Changing a minibinder against arsenate reductase

Our target is arsenate reductase from Lactobacillaceae: MTKPKVAFICVHNSCRSQIAEALGKLLASEVFESYSAGTVKTALNPDAVRLMRAKYQLDLTQSQTSKTLAALPAVDIVITMGCNVSCPALPCRYREDWGISDPTGKDDATFETVIATIEAKVRQLARRITAGEFENDV

We start from this minibinder: GISEEEMEREFQEYMRQFQRKMQEIQQNPKYSQKEKQEKKKELEEEFAYIKRAKARWMADNRRRKQQQQ

Folding the sequences together gives this model.
């Protein structure tokens, strides 16, 4: 079985979706491939870069960039980070919204809560994939 | 998984949103002509991805249906 490809999507691809891609690569690379994109091209959120370095010893600037949907490969699963109404419905086999609030411009405590929420959802996604939740489309 | 009916419904909604966004860009008095061109190009690139991904999905779905018959 080929590992599914997961795209994490938010509008700017500067924060939430970048964190999700990074944590997917850190925690679940043996279960699914992680990608991220946004509807507009921007830059990595400096607070996200700083806090991911502090908490996970990950340097997002070395491994990831803000990119638009056009940079994605074909993917199997699309996760929207809370932009479900604002983000286009990408063709895929499965889609869901995680409804995660945007921490941009908020204090570190709010930011860290969002990061912890994303980590928990990435771990649960890996368990759901391993349990076969996404194999019923035939 | 997403059904063919869902895929088509979502694409038609995307087309409506795409047209509205193109009009909003063109009619925004705060954008320079350069900004309008840049924003339209970005939106057109997004549309091209969506079209390609939908076409691939439809081809895969047709193959699955033929295998089930």
């Amino acid at each position: 079985m080929t590992k599914p490809k997961v795209a994490f999507i938010c509008v700017h691809n500067s924060c939430r979706s970048q964190i999700a891609e990074a944590l997917g690569k850190l925690l679940a690379s043996e279960v699914f491939e992680s990608y991220s994109a946004g509807t507009v091209k921007t830059a990595l959120n400096p607070d996200a870069v700083r806090l991911m370095r502090a908490k996970y010893q990950l340097d997002l600037t070395q491994s990831q960039t803000s990119k638009t949907l056009a940079a994605l490969p074909a993917v199997d699963i699309v996760i929207t980070m809370g932009c479900n109404v604002s983000c286009p419905a990408l063709p895929c086999r499965y889609r869901e919204d995680w409804g995660i609030s945007d921490p941009t411009g908020k204090d570190d405590a709010t930011f860290e809560t969002v990061i912890a929420t994303i980590e928990a959802k990435v771990r649960q996604l890996a368990r759901r994939i391993t349990a076969g939740e996404f194999e019923n489309d035939v | 998984g997403i059904s063919e009916e869902e895929m088509e419904r979502e694409f038609q909604e995307y087309m409506r949103q795409f047209q509205r966004k193109m009009q909003e860009i063109q009619q925004n008095p705060k954008y320079s002509q350069k900004e309008k061109q840049e924003k339209k190009k970005e939106l057109e690139e997004e549309f091209a991805y969506i079209k390609r991904a939908k076409a691939r999905w439809m081809a895969d779905n047709r193959r699955r249906k033929q295998q089930q018959q």

Every structure and binding effect here is computed, not measured.

We begin with the binder change Tyr49→Ala, in the second helix. The tyrosine lies against the target's Leu69, Ala70 and Leu72 and hydrogen-bonds to its Pro73 backbone. Once alanine is introduced, the predicted interaction weakens. Of those partners only Ala70 remains, and new contacts near the binder's ends apparently cannot make up for the ring. We keep the starting design.

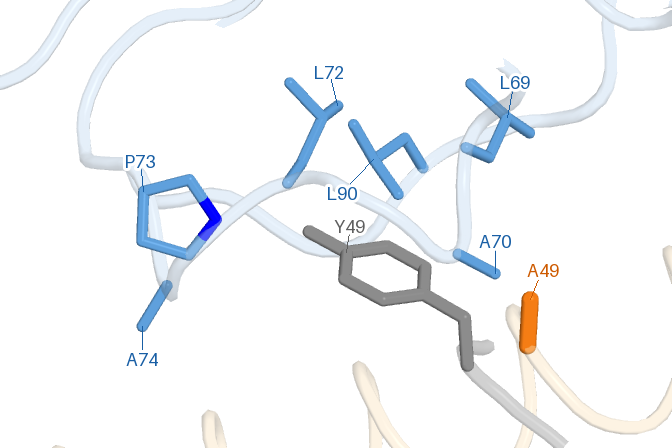
Tyr49→Ala beside target Leu69, Ala70 and Pro73, with the old side chain gray, the new one orange and target residues blue. Each close-up shows one of several predicted models, with close polar atoms joined by dashes; a bond that most other predictions lack is treated as absent in the text.

Round two pairs Tyr49→Ile with Gly1→Asp, at the binder's tip, where glycine grazes target Arg93, Tyr94 and Asp137. The outcome is a large loss of predicted binding. The binder cannot be placed reliably. Isoleucine lacks tyrosine's reach and hydroxyl, but either change could be responsible.

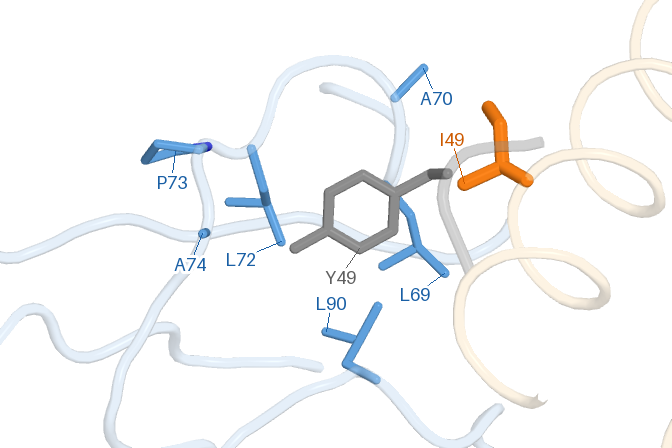
Tyr49→Ile near target Leu69, Leu72 and Pro73.

Next comes Glu46→Tyr, replacing a second-helix glutamate that rests on target Leu69. Owing to this change, the modelled complex weakens sharply. There is no dependable structure to inspect, though a bulky ring may fit poorly here.

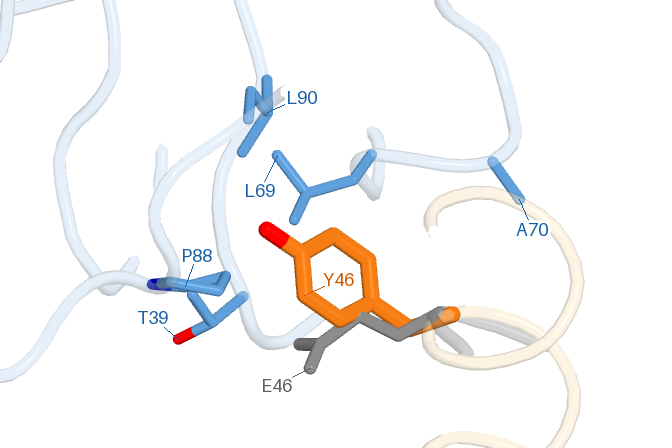
Glu46→Tyr, laid onto the earlier design's pose, near target Leu69 and Pro88.

Further along that helix, we try Trp57→His. The tryptophan touches target Cys92 and hydrogen-bonds to its backbone. This variant is predicted to bind more strongly than the running best. Histidine bonds instead to the target's Val75 backbone and nestles against its Pro91 and Cys92, while binder Gln68 gains a hydrogen bond to target Asp137. The smaller polar ring probably suits this stretch of loop backbone better. We carry His57 forward.

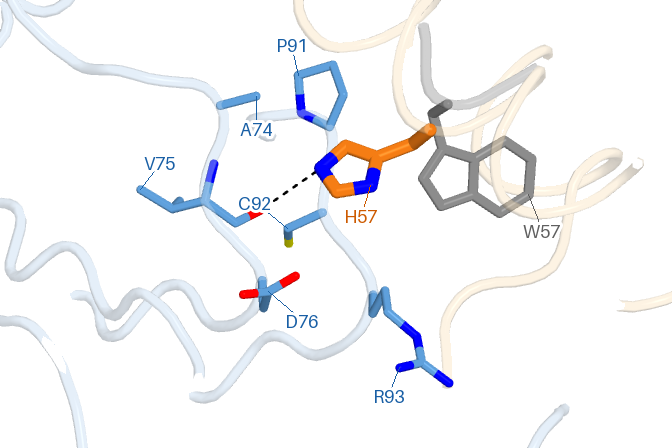
Trp57→His among target Val75, Pro91 and Cys92.

Round five combines Gly1→Lys and Ile50→Tyr. The glycine hardly meets the target, while the isoleucine, in the second helix, covers target Leu90 and Pro91. Once both are introduced, the computed interaction weakens greatly. Lysine touches target Tyr94 but brings its positive charge near target Arg93. Tyrosine keeps isoleucine's partners and bonds to the target's Ala89 backbone, and binder Gln68 loses its hydrogen bond. Repulsion or crowding could explain the result.

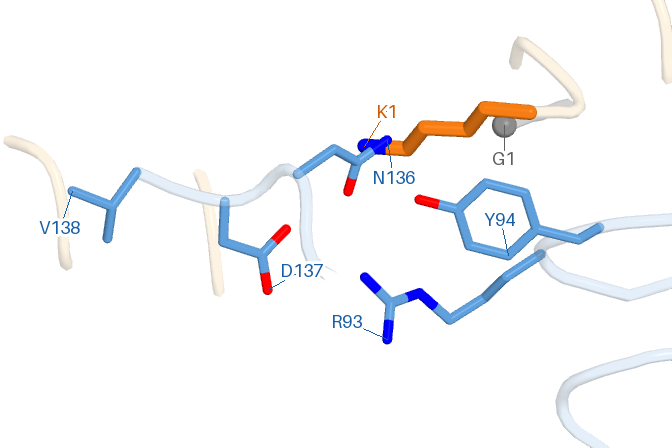
Gly1→Lys beside target Arg93 and Tyr94.

Now take Glu10→Met, in the first helix. The glutamate touches target Ala89 and forms a salt bridge with target Arg95. The outcome is a steep loss of predicted binding. No reliable arrangement emerges, so we cannot say that the missing bridge, rather than something about methionine itself, is the cause.

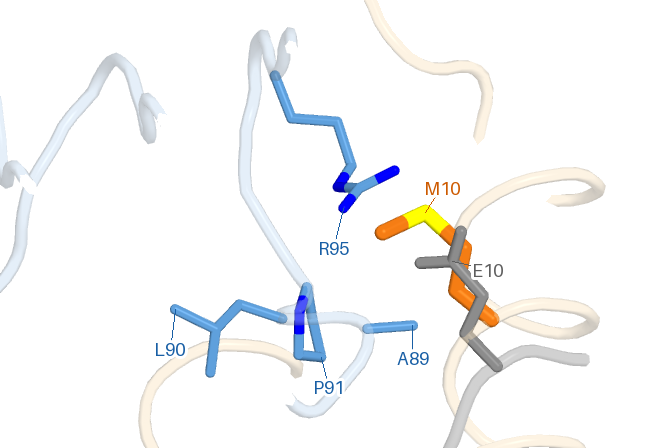
Glu10→Met near target Ala89 and Arg95.

Round seven makes Ile2→Gln and Arg56→Thr. The isoleucine, in the binder's opening loop, lies along target Cys92 through Arg95, with a backbone hydrogen bond to Arg93. The second-helix arginine touches target Ala74, near the like charge of target Lys5. Owing to the pair, the modelled complex becomes much weaker. Threonine still reaches Ala74, but glutamine keeps only the backbone bond. Lost hydrophobic packing is a plausible cause, though neither change is isolated.

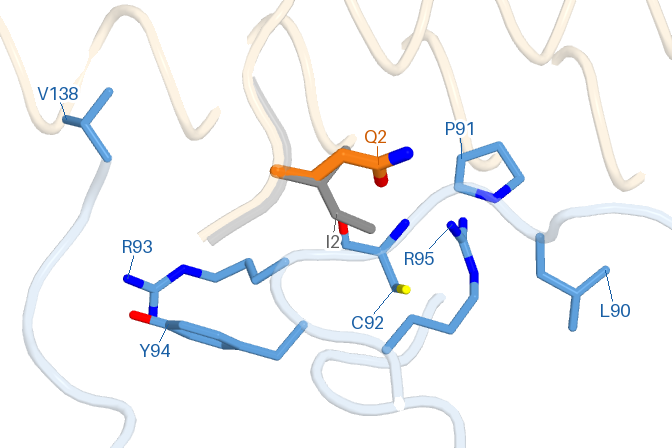
Ile2→Gln alongside target Cys92 through Arg95.

What about Ile2→Met alone, against that same stretch? This variant is expected to bind far less strongly than the running best. The backbone bond survives, but methionine packs only against target Arg95, and binder His57 loses its bond to target Val75. Hydrophobicity alone seems insufficient; isoleucine's branched shape may seat this whole region.

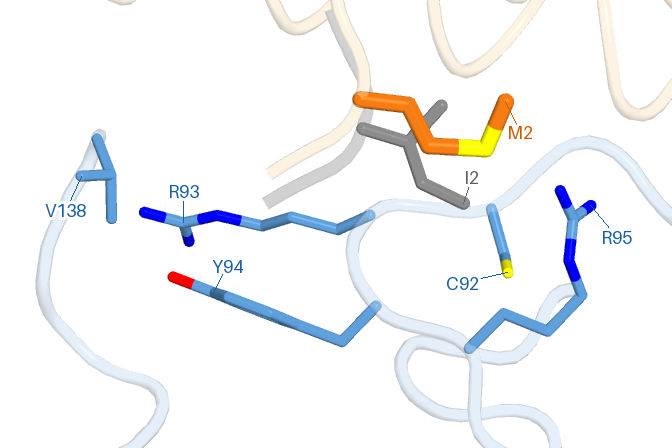
Ile2→Met beside target Arg93, Tyr94 and Arg95.

Round nine is Ala53→Gln, at a second-helix position touching target Pro91. Once glutamine is introduced, the predicted interaction stays about the same. It adds hydrogen bonds to the target backbone at Val75 and Pro91, but binder Ile2 loses its packing against target Arg93, and binder His57 leaves Pro91. Gains and losses may cancel. Alanine stays.

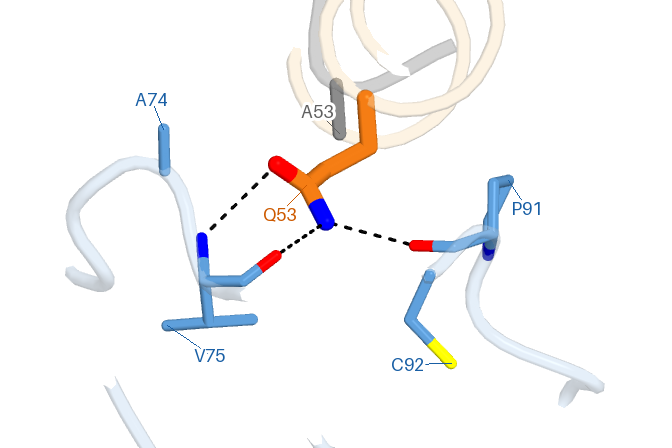
Ala53→Gln near target Val75 and Pro91.

We return to the isoleucine over target Leu90 and Pro91 with Ile50→Met. The outcome is a gain in predicted binding. Methionine has the same partners, and binder Gln68 loses its hydrogen bond, so the contacts alone don't explain it. Perhaps a flexible chain molds better to this hydrophobic surface. Met50 joins His57 in the running best.

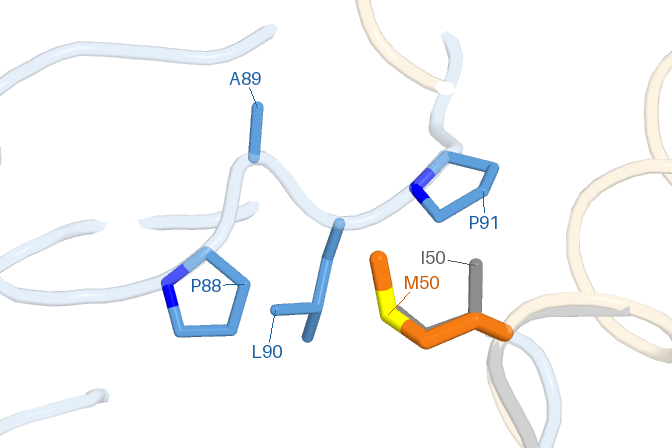
Ile50→Met against target Leu90 and Pro91.

Round eleven brings Gly1→Lys and Glu46→Lys. The glycine skims target Arg93 and Tyr94, and the glutamate leans on target Leu69. Owing to these changes, the computed complex weakens severely. It has no trustworthy geometry. Added positive charge may be unwelcome, but we cannot tell at which site.

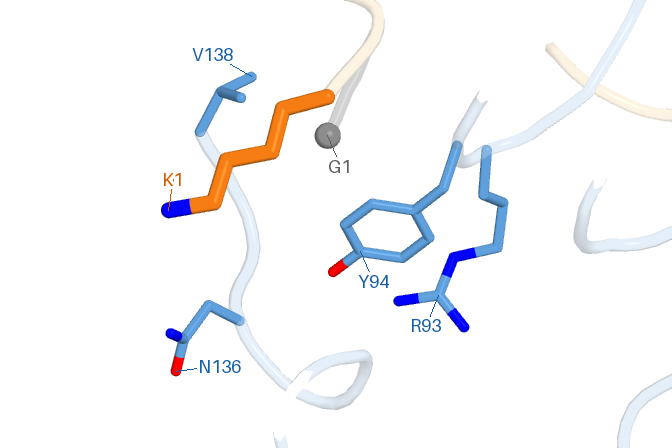
Gly1→Lys near target Arg93, Tyr94 and Val138.

Next are Tyr49→Ile and Arg56→Met. The tyrosine now spans target Leu69, Ala70, Leu72, Pro73 and Leu90, and the arginine meets target Ala74. The variant is predicted to bind much less strongly than the running best. Its placement is uncertain, as with the earlier Tyr49→Ile pair, which casts suspicion on removing the tyrosine without proving the point.

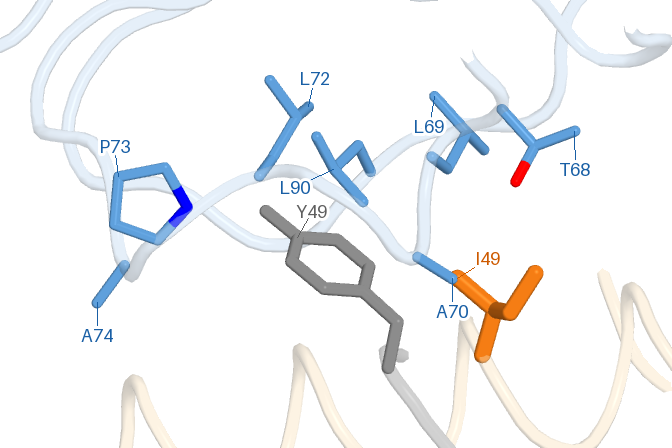
Tyr49→Ile among target Leu69, Leu72, Pro73 and Leu90.

Round thirteen tries Tyr49→Phe with Lys54→Leu. The tyrosine hydrogen-bonds to the target's Pro73 backbone, and the lysine, on the same helix, touches target Pro91. Once both are introduced, the modelled interaction weakens greatly. Leucine keeps Pro91, and phenylalanine keeps the hydrophobic patch but loses Pro73 entirely. That suggests the hydroxyl matters, although replacing the lysine may also cost something.

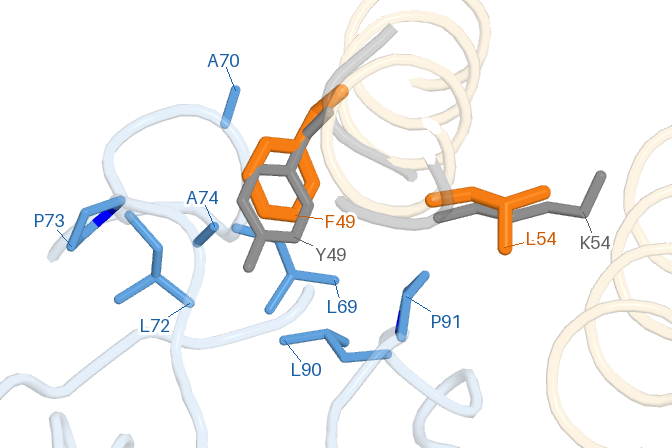
Tyr49→Phe and Lys54→Leu with target Leu69, Pro73 and Pro91.

Now consider Ile2→Leu with Glu10→Gln. The isoleucine lines target Cys92 through Arg95, and the glutamate pairs with that arginine. The outcome is a large loss of computed binding. Leucine retains only the backbone bond, glutamine trades the salt bridge for a hydrogen bond, and binder His57 slips off target Cys92. The lost packing echoes the other Ile2 replacements, but both changes may contribute.

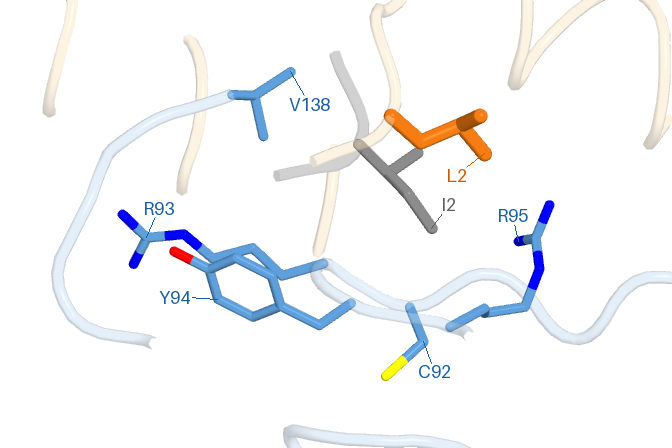
Ile2→Leu alongside target Cys92 through Arg95.

Round fifteen is Lys54→Tyr alone, where the lysine rests against target Pro91. Owing to this change, the predicted complex becomes far weaker. Tyrosine holds that contact and bonds to the target's Ala89 backbone, yet binder Ile2 loses target Tyr94 and binder Met7 loses Pro91. The ring probably disturbs its neighbors more than the new bond can repay.

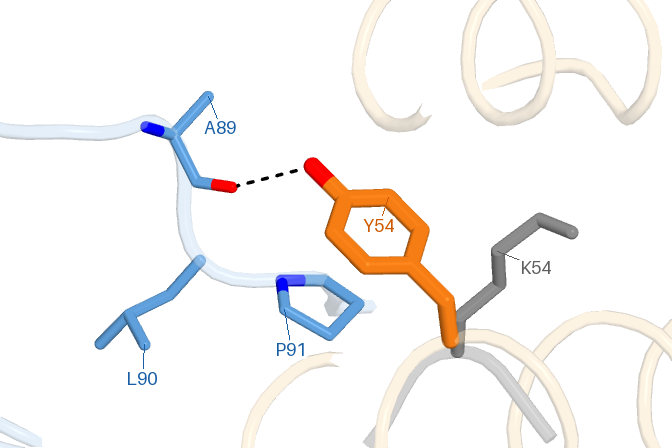
Lys54→Tyr beside target Ala89, Leu90 and Pro91.

Then come Glu10→Asp, shortening the side chain that meets target Ala89 and Arg95, and Arg56→Ile, over target Ala74. This variant is expected to bind more strongly than the running best. All those contacts persist, including the salt bridge. Isoleucine may suit the small nonpolar alanine, or aspartate may hold the bridge with less freedom to move; we cannot divide the credit. Both go forward.

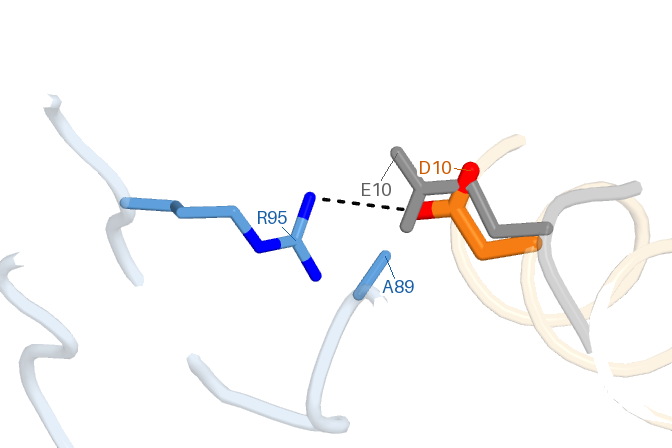
Glu10→Asp with target Ala89 and Arg95.

Round seventeen is Gln68→Val, near the end of the second helix, where glutamine just brushes target Asp137. Once valine is introduced, the predicted interaction is essentially unaltered. Valine makes no lasting contact, and there was probably little to lose. Glutamine stays.

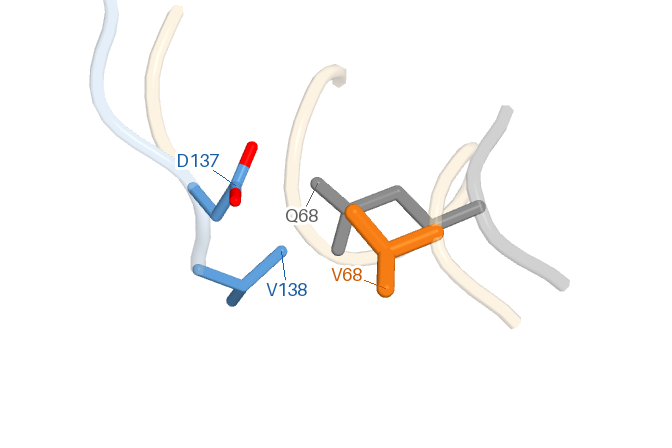
Gln68→Val near target Asp137 and Val138.

Gln68→Phe puts an aromatic ring in place of that same glancing contact. The outcome is no real change in modelled binding. The ring finds no stable partner either, suggesting that this position lies outside the working interface. Again we keep glutamine.

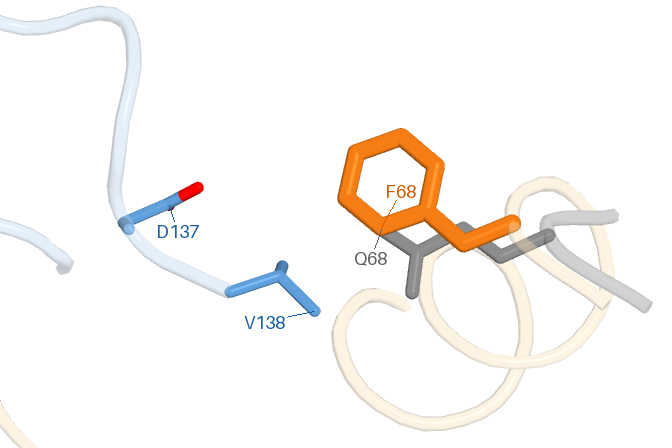
Gln68→Phe near target Asp137 and Val138.

Round nineteen, Asp10→Lys, reverses the charge of the residue that touches target Ala89 and pairs with target Arg95. With this change, the computed complex holds about as well as before. Lysine keeps Ala89 and gives up the salt bridge, so the bridge appears dispensable, at least in this design. The contacts leave methionine's earlier effect unexplained. Aspartate stays.

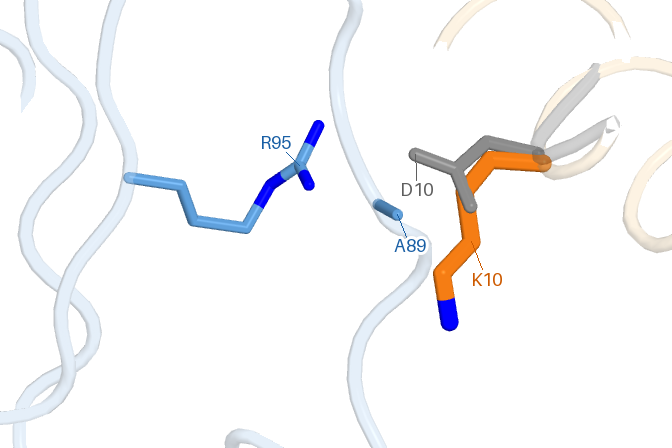
Asp10→Lys with target Ala89 and Arg95.

The best design overall therefore comes from round sixteen and carries Glu10→Asp, Ile50→Met, Arg56→Ile and Trp57→His. Its interface is modelled with confidence, and it is predicted to bind far better than the start.

Here is its sequence: GISEEEMERDFQEYMRQFQRKMQEIQQNPKYSQKEKQEKKKELEEEFAYMKRAKAIHMADNRRRKQQQQ

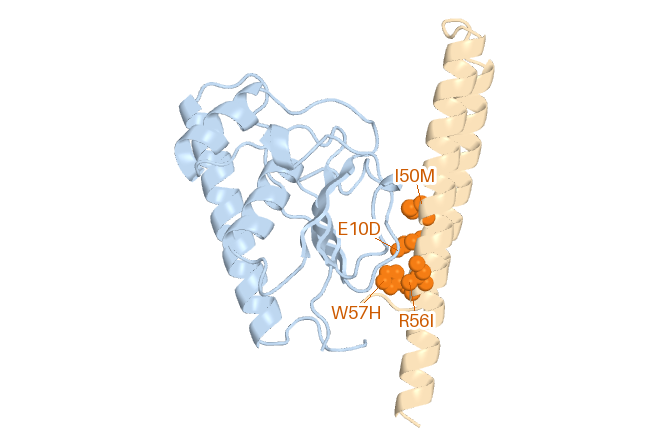
The whole final complex, with the target pale blue, the binder pale orange and the side chains that differ from the start as orange spheres.

So what does this target want? The predictions favor close hydrophobic packing, pinned by hydrogen bonds to the target's backbone. They favor isoleucine at binder position 2, along target Cys92 through Arg95, and tyrosine at 49, covering the patch around target Leu69 and bonding to target Pro73. Every variant replacing either fares worse. They also prefer flexible methionine at binder position 50, over target Leu90 and Pro91, and compact histidine at 57, reaching the target's Val75 backbone.

Binder Asp10 and Ile56 are favored as a pair, though position 10 then tolerates lysine. Position 53 accepts glutamine, and 68 seems indifferent. The predictions discourage methionine at binder position 10, tyrosine at 46 or 54 and, less certainly, charge at position 1, which is only tried alongside other changes. An added hydrogen bond is no guarantee of better predicted binding, especially when existing packing is lost with it.